# Fitting a minibinder to a Pseudomonas tetratricopeptide repeat protein

How can one small protein satisfy a surface that combines acidic side chains, an aromatic patch and an exposed strand edge? Carboxylates need compensation for any water they lose, aromatic rings need closely fitting neighbors, and backbone groups need well-aligned hydrogen bond partners. This site on our target, a tetratricopeptide repeat protein from Pseudomonas, poses these problems together.

Target sequence: MTTKLKIARNHLEHGRLSSALKILKPLSEAGNAEAMFLHSTFSIAKTENDEEFDSRRLTLLKKSADLGFPEAIYELAVCYDTGDLVDQDQEHAAKLFEKACIGGFPHAEFMHGLNLYYGYHGITRDENAGLKLIRRAQEAGVPEAHEFLEKIS

The binder has 66 residues, arranged as two helices followed by a loop and a short strand.

Starting sequence: RLSREQRRRPAILRRLLAELEALEEAYEAADEGDTEEREALAAAILVQQFTIVAFLRTPTAIVVDE

Here is the predicted structure of the unmutated complex.
Amino acid sequence: MTTKLKIARNHLEHGRLSSALKILKPLSEAGNAEAMFLHSTFSIAKTENDEEFDSRRLTLLKKSADLGFPEAIYELAVCYDTGDLVDQDQEHAAKLFEKACIGGFPHAEFMHGLNLYYGYHGITRDENAGLKLIRRAQEAGVPEAHEFLEKIS
Amino acid sequence: RLSREQRRRPAILRRLLAELEALEEAYEAADEGDTEEREALAAAILVQQFTIVAFLRTPTAIVVDE
Repeated sequence: MTTKLKIARNHLEHGRLSSALKILKPLSEAGNAEAMFLHSTFSIAKTENDEEFDSRRLTLLKKSADLGFPEAIYELAVCYDTGDLVDQDQEHAAKLFEKACIGGFPHAEFMHGLNLYYGYHGITRDENAGLKLIRRAQEAGVPEAHEFLEKIS
Repeated sequence: RLSREQRRRPAILRRLLAELEALEEAYEAADEGDTEEREALAAAILVQQFTIVAFLRTPTAIVVDE
């Protein structure tokens, strides 16, 4: 399972979309949350129109997020935060950032940490808890967390 | 030609950047003696910048003719 997903990711990195899909489609149909997420990230020309792709992308992203794949939860949070593919809803985005943070996705740890630090989007302010998360995101290699910590120091 | 997503994402980016500019203008217009207002605006500017980075870091759908 993990080896097939690594191969599919490598295909995606090199633009070999048909090769990636051959791996991802049966895994996605079998309920693999990471495969659903990866398939949500691309479309092969002439296989679907823009509306079909947008609908499939959102559907797969939601299904992957519902299964708990943290990167999908994070990407869905960014969609709600910015109004991409969905109507903007920053309070819902904040809840999804928290969920992805609990799932261990470092960029979500940074975003949830910001919401805690400032008390944004319906998150009760807790500066100390926010800083702890942002420092953890920095330790995990999130460049934005490093930048933030420098700016407030 | 640009896909629907390729047109949607630049439009969203333009809106996010316009919101950032509006915050920056409010910060510069704020009374220098109103420390609380300027600090709140500085925080909002910083968070908007990170929202833009998060948006740009999120993978865009790739349409390749294979």

All structures and binding outcomes here are computed predictions, with no experiment behind them. Each mutant is made from the baseline, the best design so far, and compared with it. Mutations are always in the binder.

## Ala42Gly

Problem: If the Ala42Gly mutant were made, would it lose grip on the target?

Solution: No, its predicted grip stays the same. Position 42 lies in the second helix, where neither alanine nor glycine makes lasting contact with the target. Glycine generally destabilizes helices, but no cost shows here. The starting design remains the baseline.

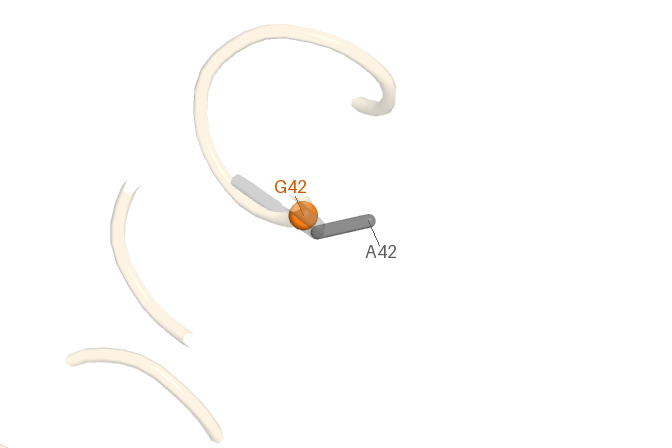
Ala42Gly, with the old side chain gray and the new orange; target residues, blue in close-ups, are too distant to appear here. These views use one predicted model apiece and draw its polar contacts as dashes; some don't hold up in repeat predictions, and the text doesn't count them.

## Phe55Trp

Problem: Does the Phe55Trp mutant gain or lose affinity for the target?

Solution: Neither; predicted affinity is unchanged. Phe55, in the second helix, rests against target Thr82 and Asp84. The larger tryptophan also reaches target Val78 and hydrogen bonds to Asp84. Meanwhile, binder Arg4 loses its backbone hydrogen bond to target Asp50 and its salt bridge with Asp54, which may offset the gain. Phenylalanine stays.

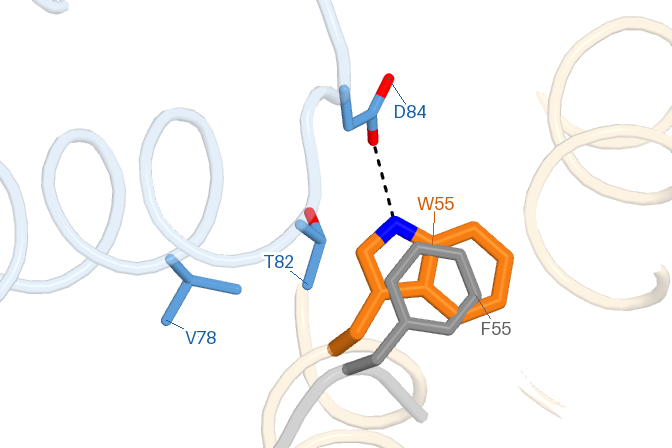
Phe55Trp beside target Val78, Thr82 and Asp84.

## Val64Ile

Problem: Could Val64Ile boost binding to the target?

Solution: No, binding is expected to stay level. Either branched side chain at this strand position leans on target Leu17. The mutant loses the backbone hydrogen bond to target Ala45, and binder Glu5 loses its salt bridge with target Arg57, without evident cost. Valine stays.

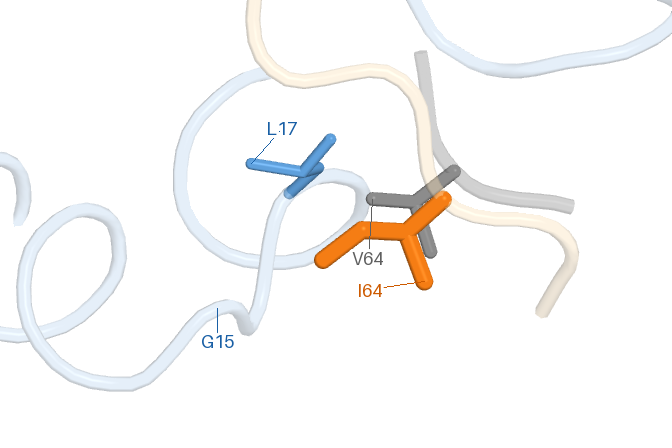
Val64Ile with target Gly15 and Leu17.

## Arg4Lys

Problem: Does the Arg4Lys mutant still hold onto the target as well as before?

Solution: Yes, just as well in the model. Arg4, early in the first helix, forms a salt bridge with target Asp54 and a backbone hydrogen bond to Asp50. Lysine keeps the charge but finds no stable partner, and binder Glu5 loses its bridge to target Arg57. These contacts appear dispensable, and the baseline is unchanged.

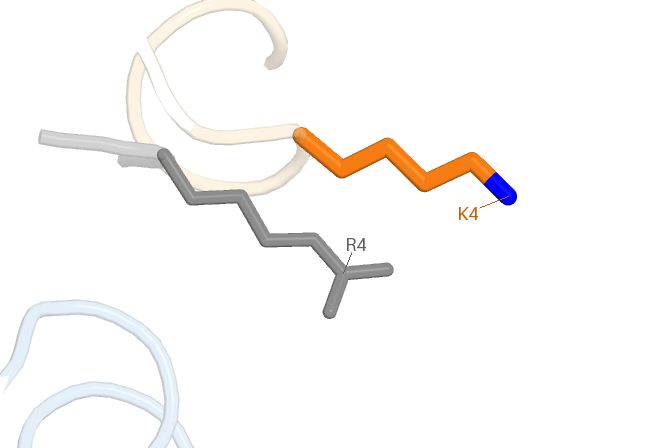
Arg4Lys, with the old binder laid onto the new pose and no target residue near enough to draw.

## Pro10Met

Problem: Does the Pro10Met mutant bind the target more tightly than the baseline does?

Solution: Yes, it is predicted to bind more tightly. Neither residue at this first-helix position steadily touches the target, so contacts do not explain the gain. Proline lacks the backbone NH needed for helical hydrogen bonding, and replacing it plausibly steadies the helix that presents binder Arg8, Arg9 and Ile12. Met10 joins the baseline.

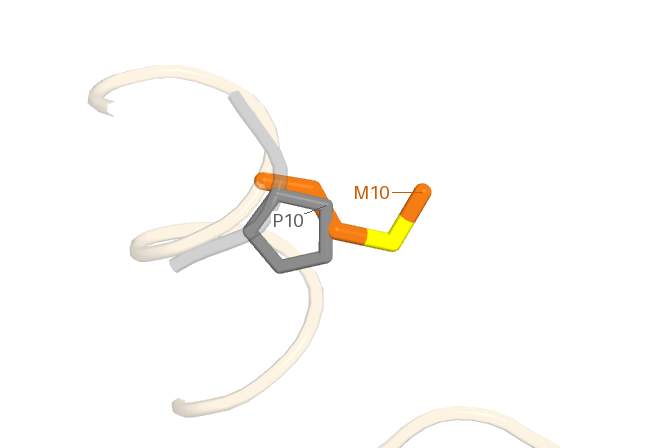
Pro10Met, with no target residue close enough to draw.

## Val64Thr

Problem: If the Val64Thr mutant were made, would its grip on the target loosen?

Solution: No, its computed grip stays the same. In the new baseline, Val64 only grazes target Leu17, Ser43 and Ala45. Threonine settles against Leu17 and pairs its backbone with Ser43 and Ala45. Elsewhere, binder Ala61 gains contact with target Thr41 and Arg57, but binder Arg8 approaches the like charge of that arginine, perhaps cancelling the benefit. Valine is retained.

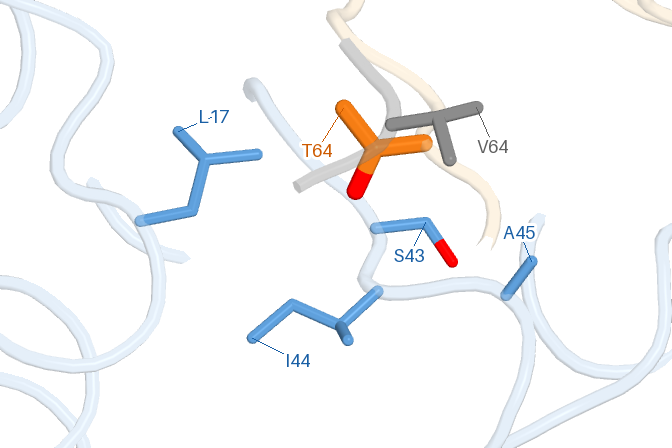
Val64Thr alongside target Leu17, Ser43, Ile44 and Ala45.

## Ala54Lys

Problem: Does the Ala54Lys mutant gain affinity or lose it?

Solution: It loses predicted affinity. Ala54, in the second helix, touches target Met111. Lysine keeps that contact, reaches target Val78 and Phe97, and forms a salt bridge with Asp81. In the binder's tail, Asp65 also gains a bridge to target Lys46. A likely reason for the loss is that stripping water from a charge among nonpolar neighbors costs more than the new contacts repay. Alanine stays.

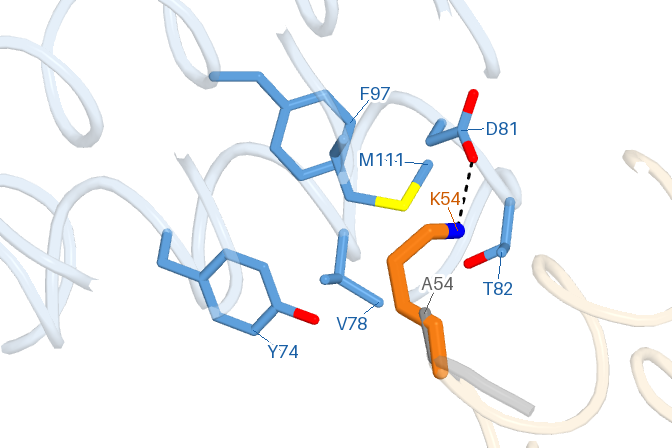
Ala54Lys among target Tyr74, Val78, Asp81, Thr82, Phe97 and Met111.

## Arg8His

Problem: Could Arg8His strengthen binding to the target?

Solution: No, it is predicted to reduce binding greatly. From the first helix, Arg8 forms salt bridges with target Asp54 and Asp84 and lies against Leu85. Histidine merely brushes these residues. Shorter and mostly uncharged at neutral pH, it probably cannot span the carboxylates as arginine's broad, positive guanidinium group does. Arginine stays.

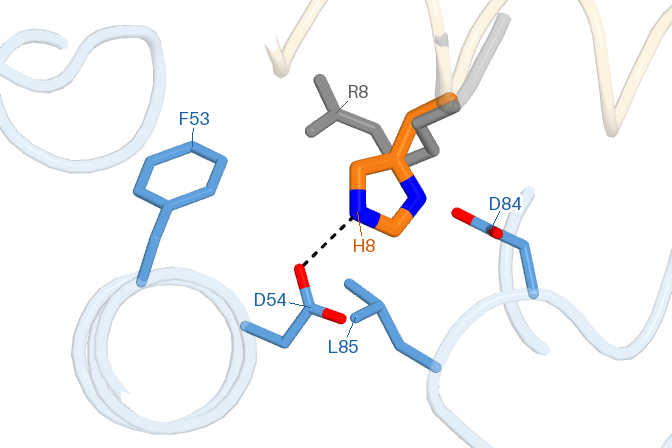
Arg8His, with the old binder laid onto the new pose, near target Phe53, Asp54, Asp84 and Leu85.

## Ala43Ser

Problem: Does the Ala43Ser mutant hold onto the target as well as the baseline does?

Solution: Yes, it is expected to hold just as well. Both small side chains sit against target Tyr118 from the second helix. Serine's hydroxyl finds no hydrogen bond on the target, so it seems tolerated without adding anything. The baseline keeps alanine.

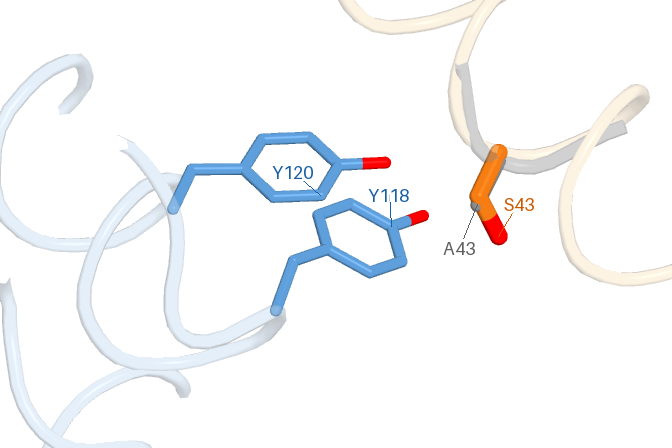
Ala43Ser beside target Tyr118 and Tyr120.

## Glu5Asp

Problem: Does the Glu5Asp mutant bind more tightly than the baseline?

Solution: No, just as tightly, by prediction. Glu5, in the first helix, now only skims target Phe53, Asp54 and Arg57. The shorter aspartate puts its negative charge near target Asp54, while binder Arg8 comes near target Arg57. Water may screen these like charges enough to hide any penalty. Glutamate stays.

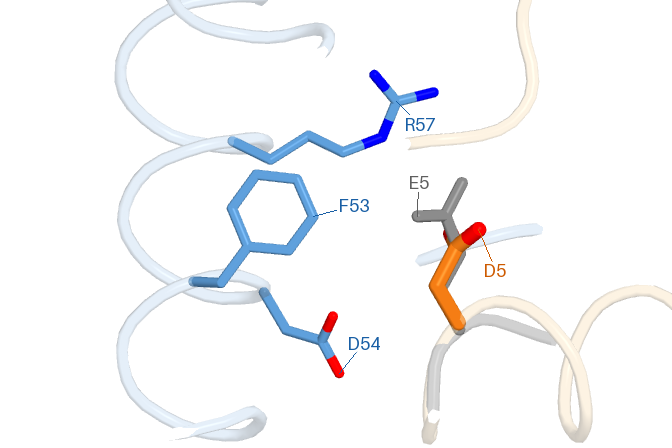
Glu5Asp with target Phe53, Asp54 and Arg57.

## Ala61Arg

Problem: If the Ala61Arg mutant were made, would it lose grip on the target?

Solution: No, its predicted grip would tighten. Ala61, in the loop before the strand, scarcely reaches target Thr41 and Phe42. Arginine forms a salt bridge with target Asp50, hydrogen bonds to Ser43 and lies against Phe53. Its long, charge-tipped chain seems suited to this mixed surface.

Its neighbors engage too. Binder Thr58 hydrogen bonds to target Glu75, the backbone of binder Pro59 bonds to target Arg57, and binder Val64 meets target Phe42. Arginine may therefore anchor the whole segment. Arg61 joins Met10 in the baseline.

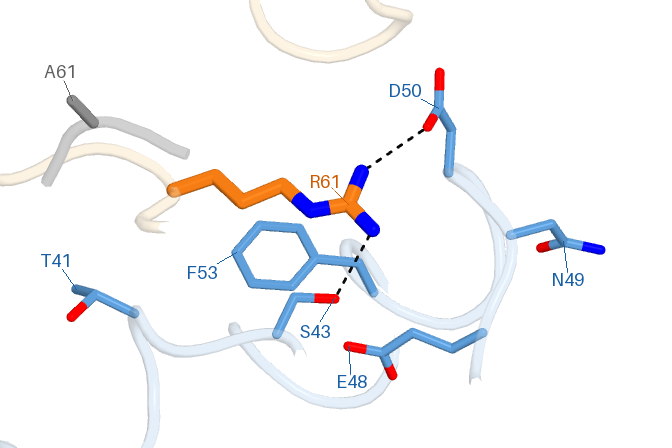
Ala61Arg among target Thr41, Ser43, Glu48, Asn49, Asp50 and Phe53.

## Glu66Asp

Problem: Does the Glu66Asp mutant gain or lose affinity?

Solution: Neither; computed affinity is unchanged. Glu66, the binder's last residue, lightly touches target Ser18 and Ile44. Aspartate sits more firmly against Ile44, but chain ends are often mobile, so that contact may be worth little. Glutamate remains.

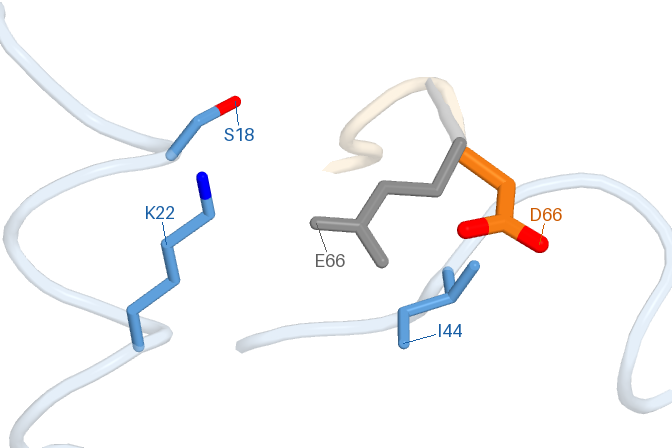
Glu66Asp near target Ser18, Lys22 and Ile44.

## Arg9Lys

Problem: Could Arg9Lys boost the binder's hold on the target?

Solution: No, modelled binding stays level. Either residue forms a salt bridge from the first helix to target Asp84, suggesting that either positive group serves here. Binder Thr58 loses contact with target Glu75, while binder Glu66 gains contact with target Ile44. Arginine is retained.

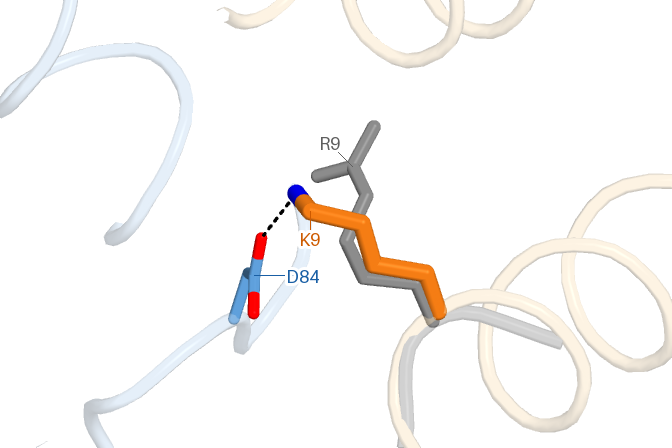
Arg9Lys beside target Asp84.

## Glu5Met

Problem: Does the Glu5Met mutant still hold onto the target as well as before?

Solution: No, it is predicted to hold on less well. Glu5 hardly meets target Phe53 and Asp54, whereas methionine nestles against Phe53, a ring that binder Arg61 also uses. Arg61 trades its side-chain contacts with target Ser43 for hydrogen bonds to the backbone of target Leu12, Thr41 and Ser43, and binder Pro59 loses its bond to target Arg57. Methionine may thus disturb a better loop arrangement. Glutamate stays.

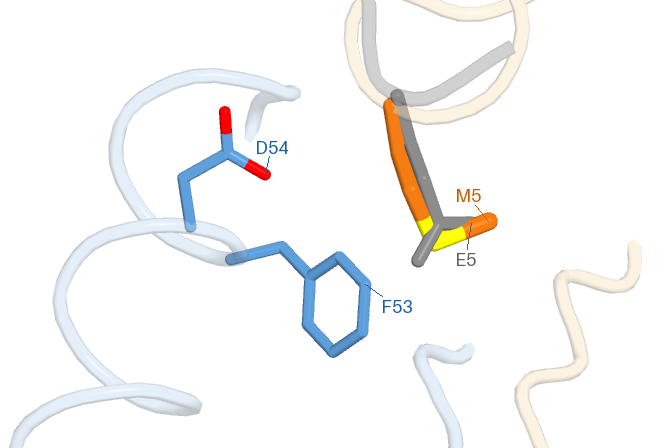
Glu5Met with target Phe53 and Asp54.

## Arg4Leu

Problem: Does the Arg4Leu mutant bind the target more tightly than the baseline does?

Solution: No, just as tightly in the model. Leucine gives up the salt bridge with target Asp54 but still rests on Asp50 and Glu51. It also keeps the hydrogen bond to Asp50, which comes from the binder's backbone. Together with Arg4Lys, this suggests that the side chain here matters little. The baseline stands.

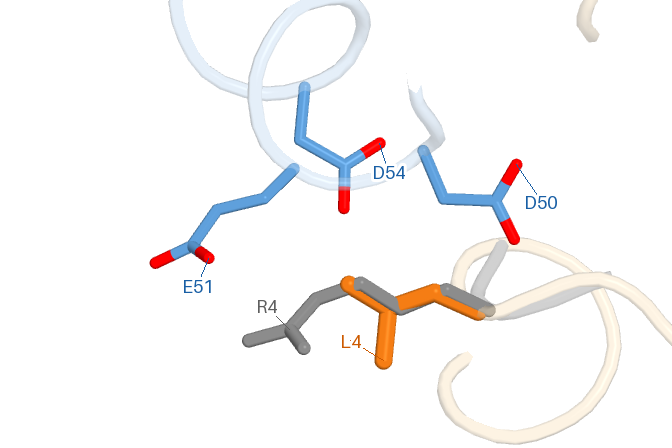
Arg4Leu near target Asp50, Glu51 and Asp54.

## Val63Arg

Problem: If the Val63Arg mutant were made, would its grip loosen?

Solution: No, its expected grip stays the same. Val63, in the strand, touches target Ala45. Arginine instead forms a salt bridge with target Asp50, and binder Ile62 gains packing against target Thr41. However, binder Val64 loses its backbone bond to target Ala45, so the exchange may be an even one. Valine stays.

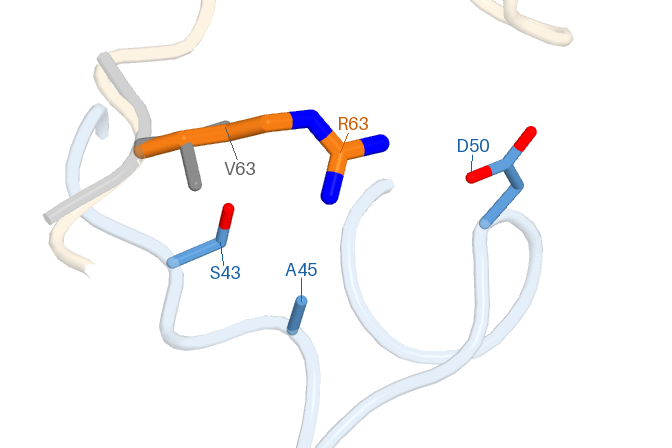
Val63Arg with target Ser43, Ala45 and Asp50.

## Ile62Leu

Problem: Does affinity for the target rise or fall with Ile62Leu?

Solution: Neither; predicted affinity is unchanged. At this strand position, both isomers cover target Leu17 and Phe42 and pair their backbone with Thr41 and Ser43. Leucine also leans on Thr41, but otherwise appears to do the same nonpolar job. Isoleucine remains.

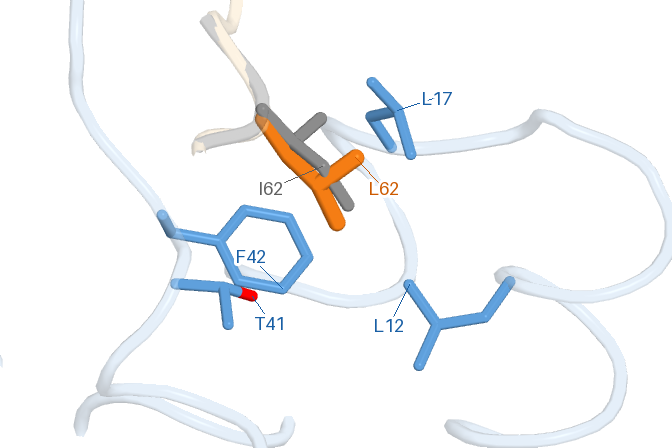
Ile62Leu among target Leu12, Leu17, Thr41 and Phe42.

## Glu66Thr

Problem: Could Glu66Thr boost binding to the target?

Solution: No, computed binding stays level. Threonine, like glutamate, makes only glancing contact with target Ser18 and Ile44. An acidic side chain seems unnecessary at this end of the binder, and the baseline is unchanged.

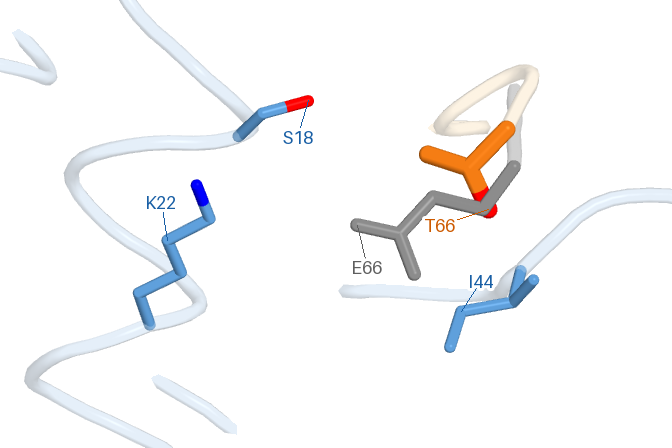
Glu66Thr near target Ser18, Lys22 and Ile44.

## Ile12Phe

Problem: Does the Ile12Phe mutant still hold onto the target as well as before?

Solution: No, it holds on less well in the prediction. Ile12, in the first helix, rests against target Asp84. Phenylalanine keeps that contact and adds target Gly83, so lost contacts do not explain the result. The rigid ring may fit awkwardly against the target loop where binder Arg8 and Arg9 converge. Isoleucine stays.

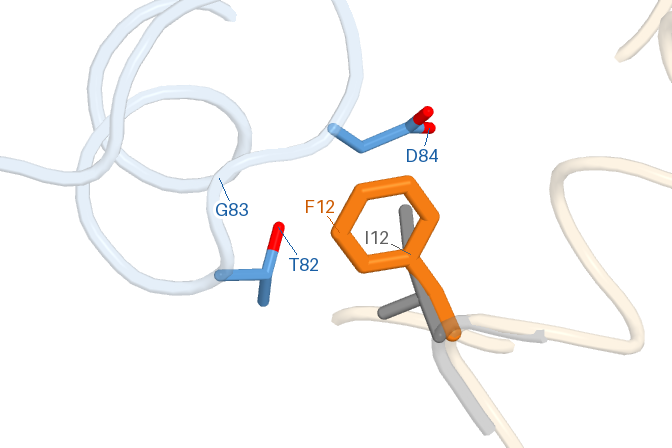
Ile12Phe beside target Thr82, Gly83 and Asp84.

## The design with Pro10Met and Ala61Arg

The best design overall carries Pro10Met and Ala61Arg. Its interface is confidently modelled, and it is predicted to bind far better than the starting design.

Final sequence: RLSREQRRRMAILRRLLAELEALEEAYEAADEGDTEEREALAAAILVQQFTIVAFLRTPTRIVVDE

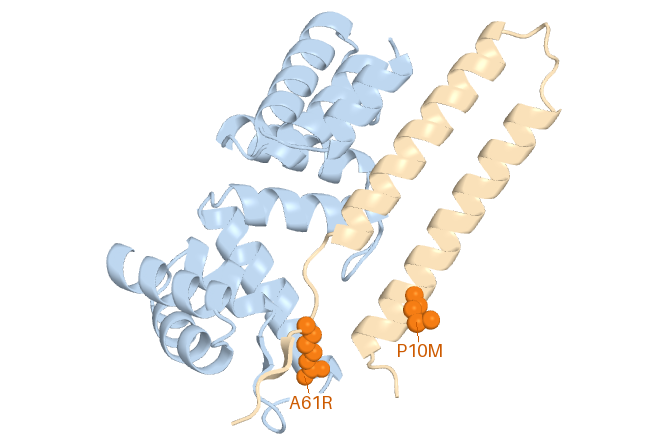
The final complex, with the target pale blue, the binder pale orange, and binder Met10 and Arg61 as orange spheres.

## What this target wants from a binder

The predictions favor long, positive side chains facing the target's acids. Binder Arg8 spans target Asp54 and Asp84, and binder Arg61 engages target Asp50, Ser43 and Phe53. Binder position 9 accepts arginine or lysine, while position 10 favors methionine over proline, probably for the sake of the helix.

Nonpolar contacts and backbone pairing carry much of the remaining modelled interface. Binder Leu46, Val47 and Phe50 cover the patch around target Phe110, Leu114, Tyr118, Tyr120 and Phe148, although no mutant tests them. Binder position 55 accepts phenylalanine or tryptophan. The binder's strand pairs with target Thr41, Ser43 and Ala45, and tolerates isoleucine or leucine at 62 and valine, isoleucine or threonine at 64. Binder positions 4, 42, 43, 63 and 66 are indifferent to the mutations tried.

The predictions disfavor histidine at binder position 8 most strongly, and also lysine at 54, methionine at 5 and phenylalanine at 12. Those last three each add contacts yet weaken predicted binding, so weigh any new contact against the charge it may bury, the neighbor it may displace and the room it needs.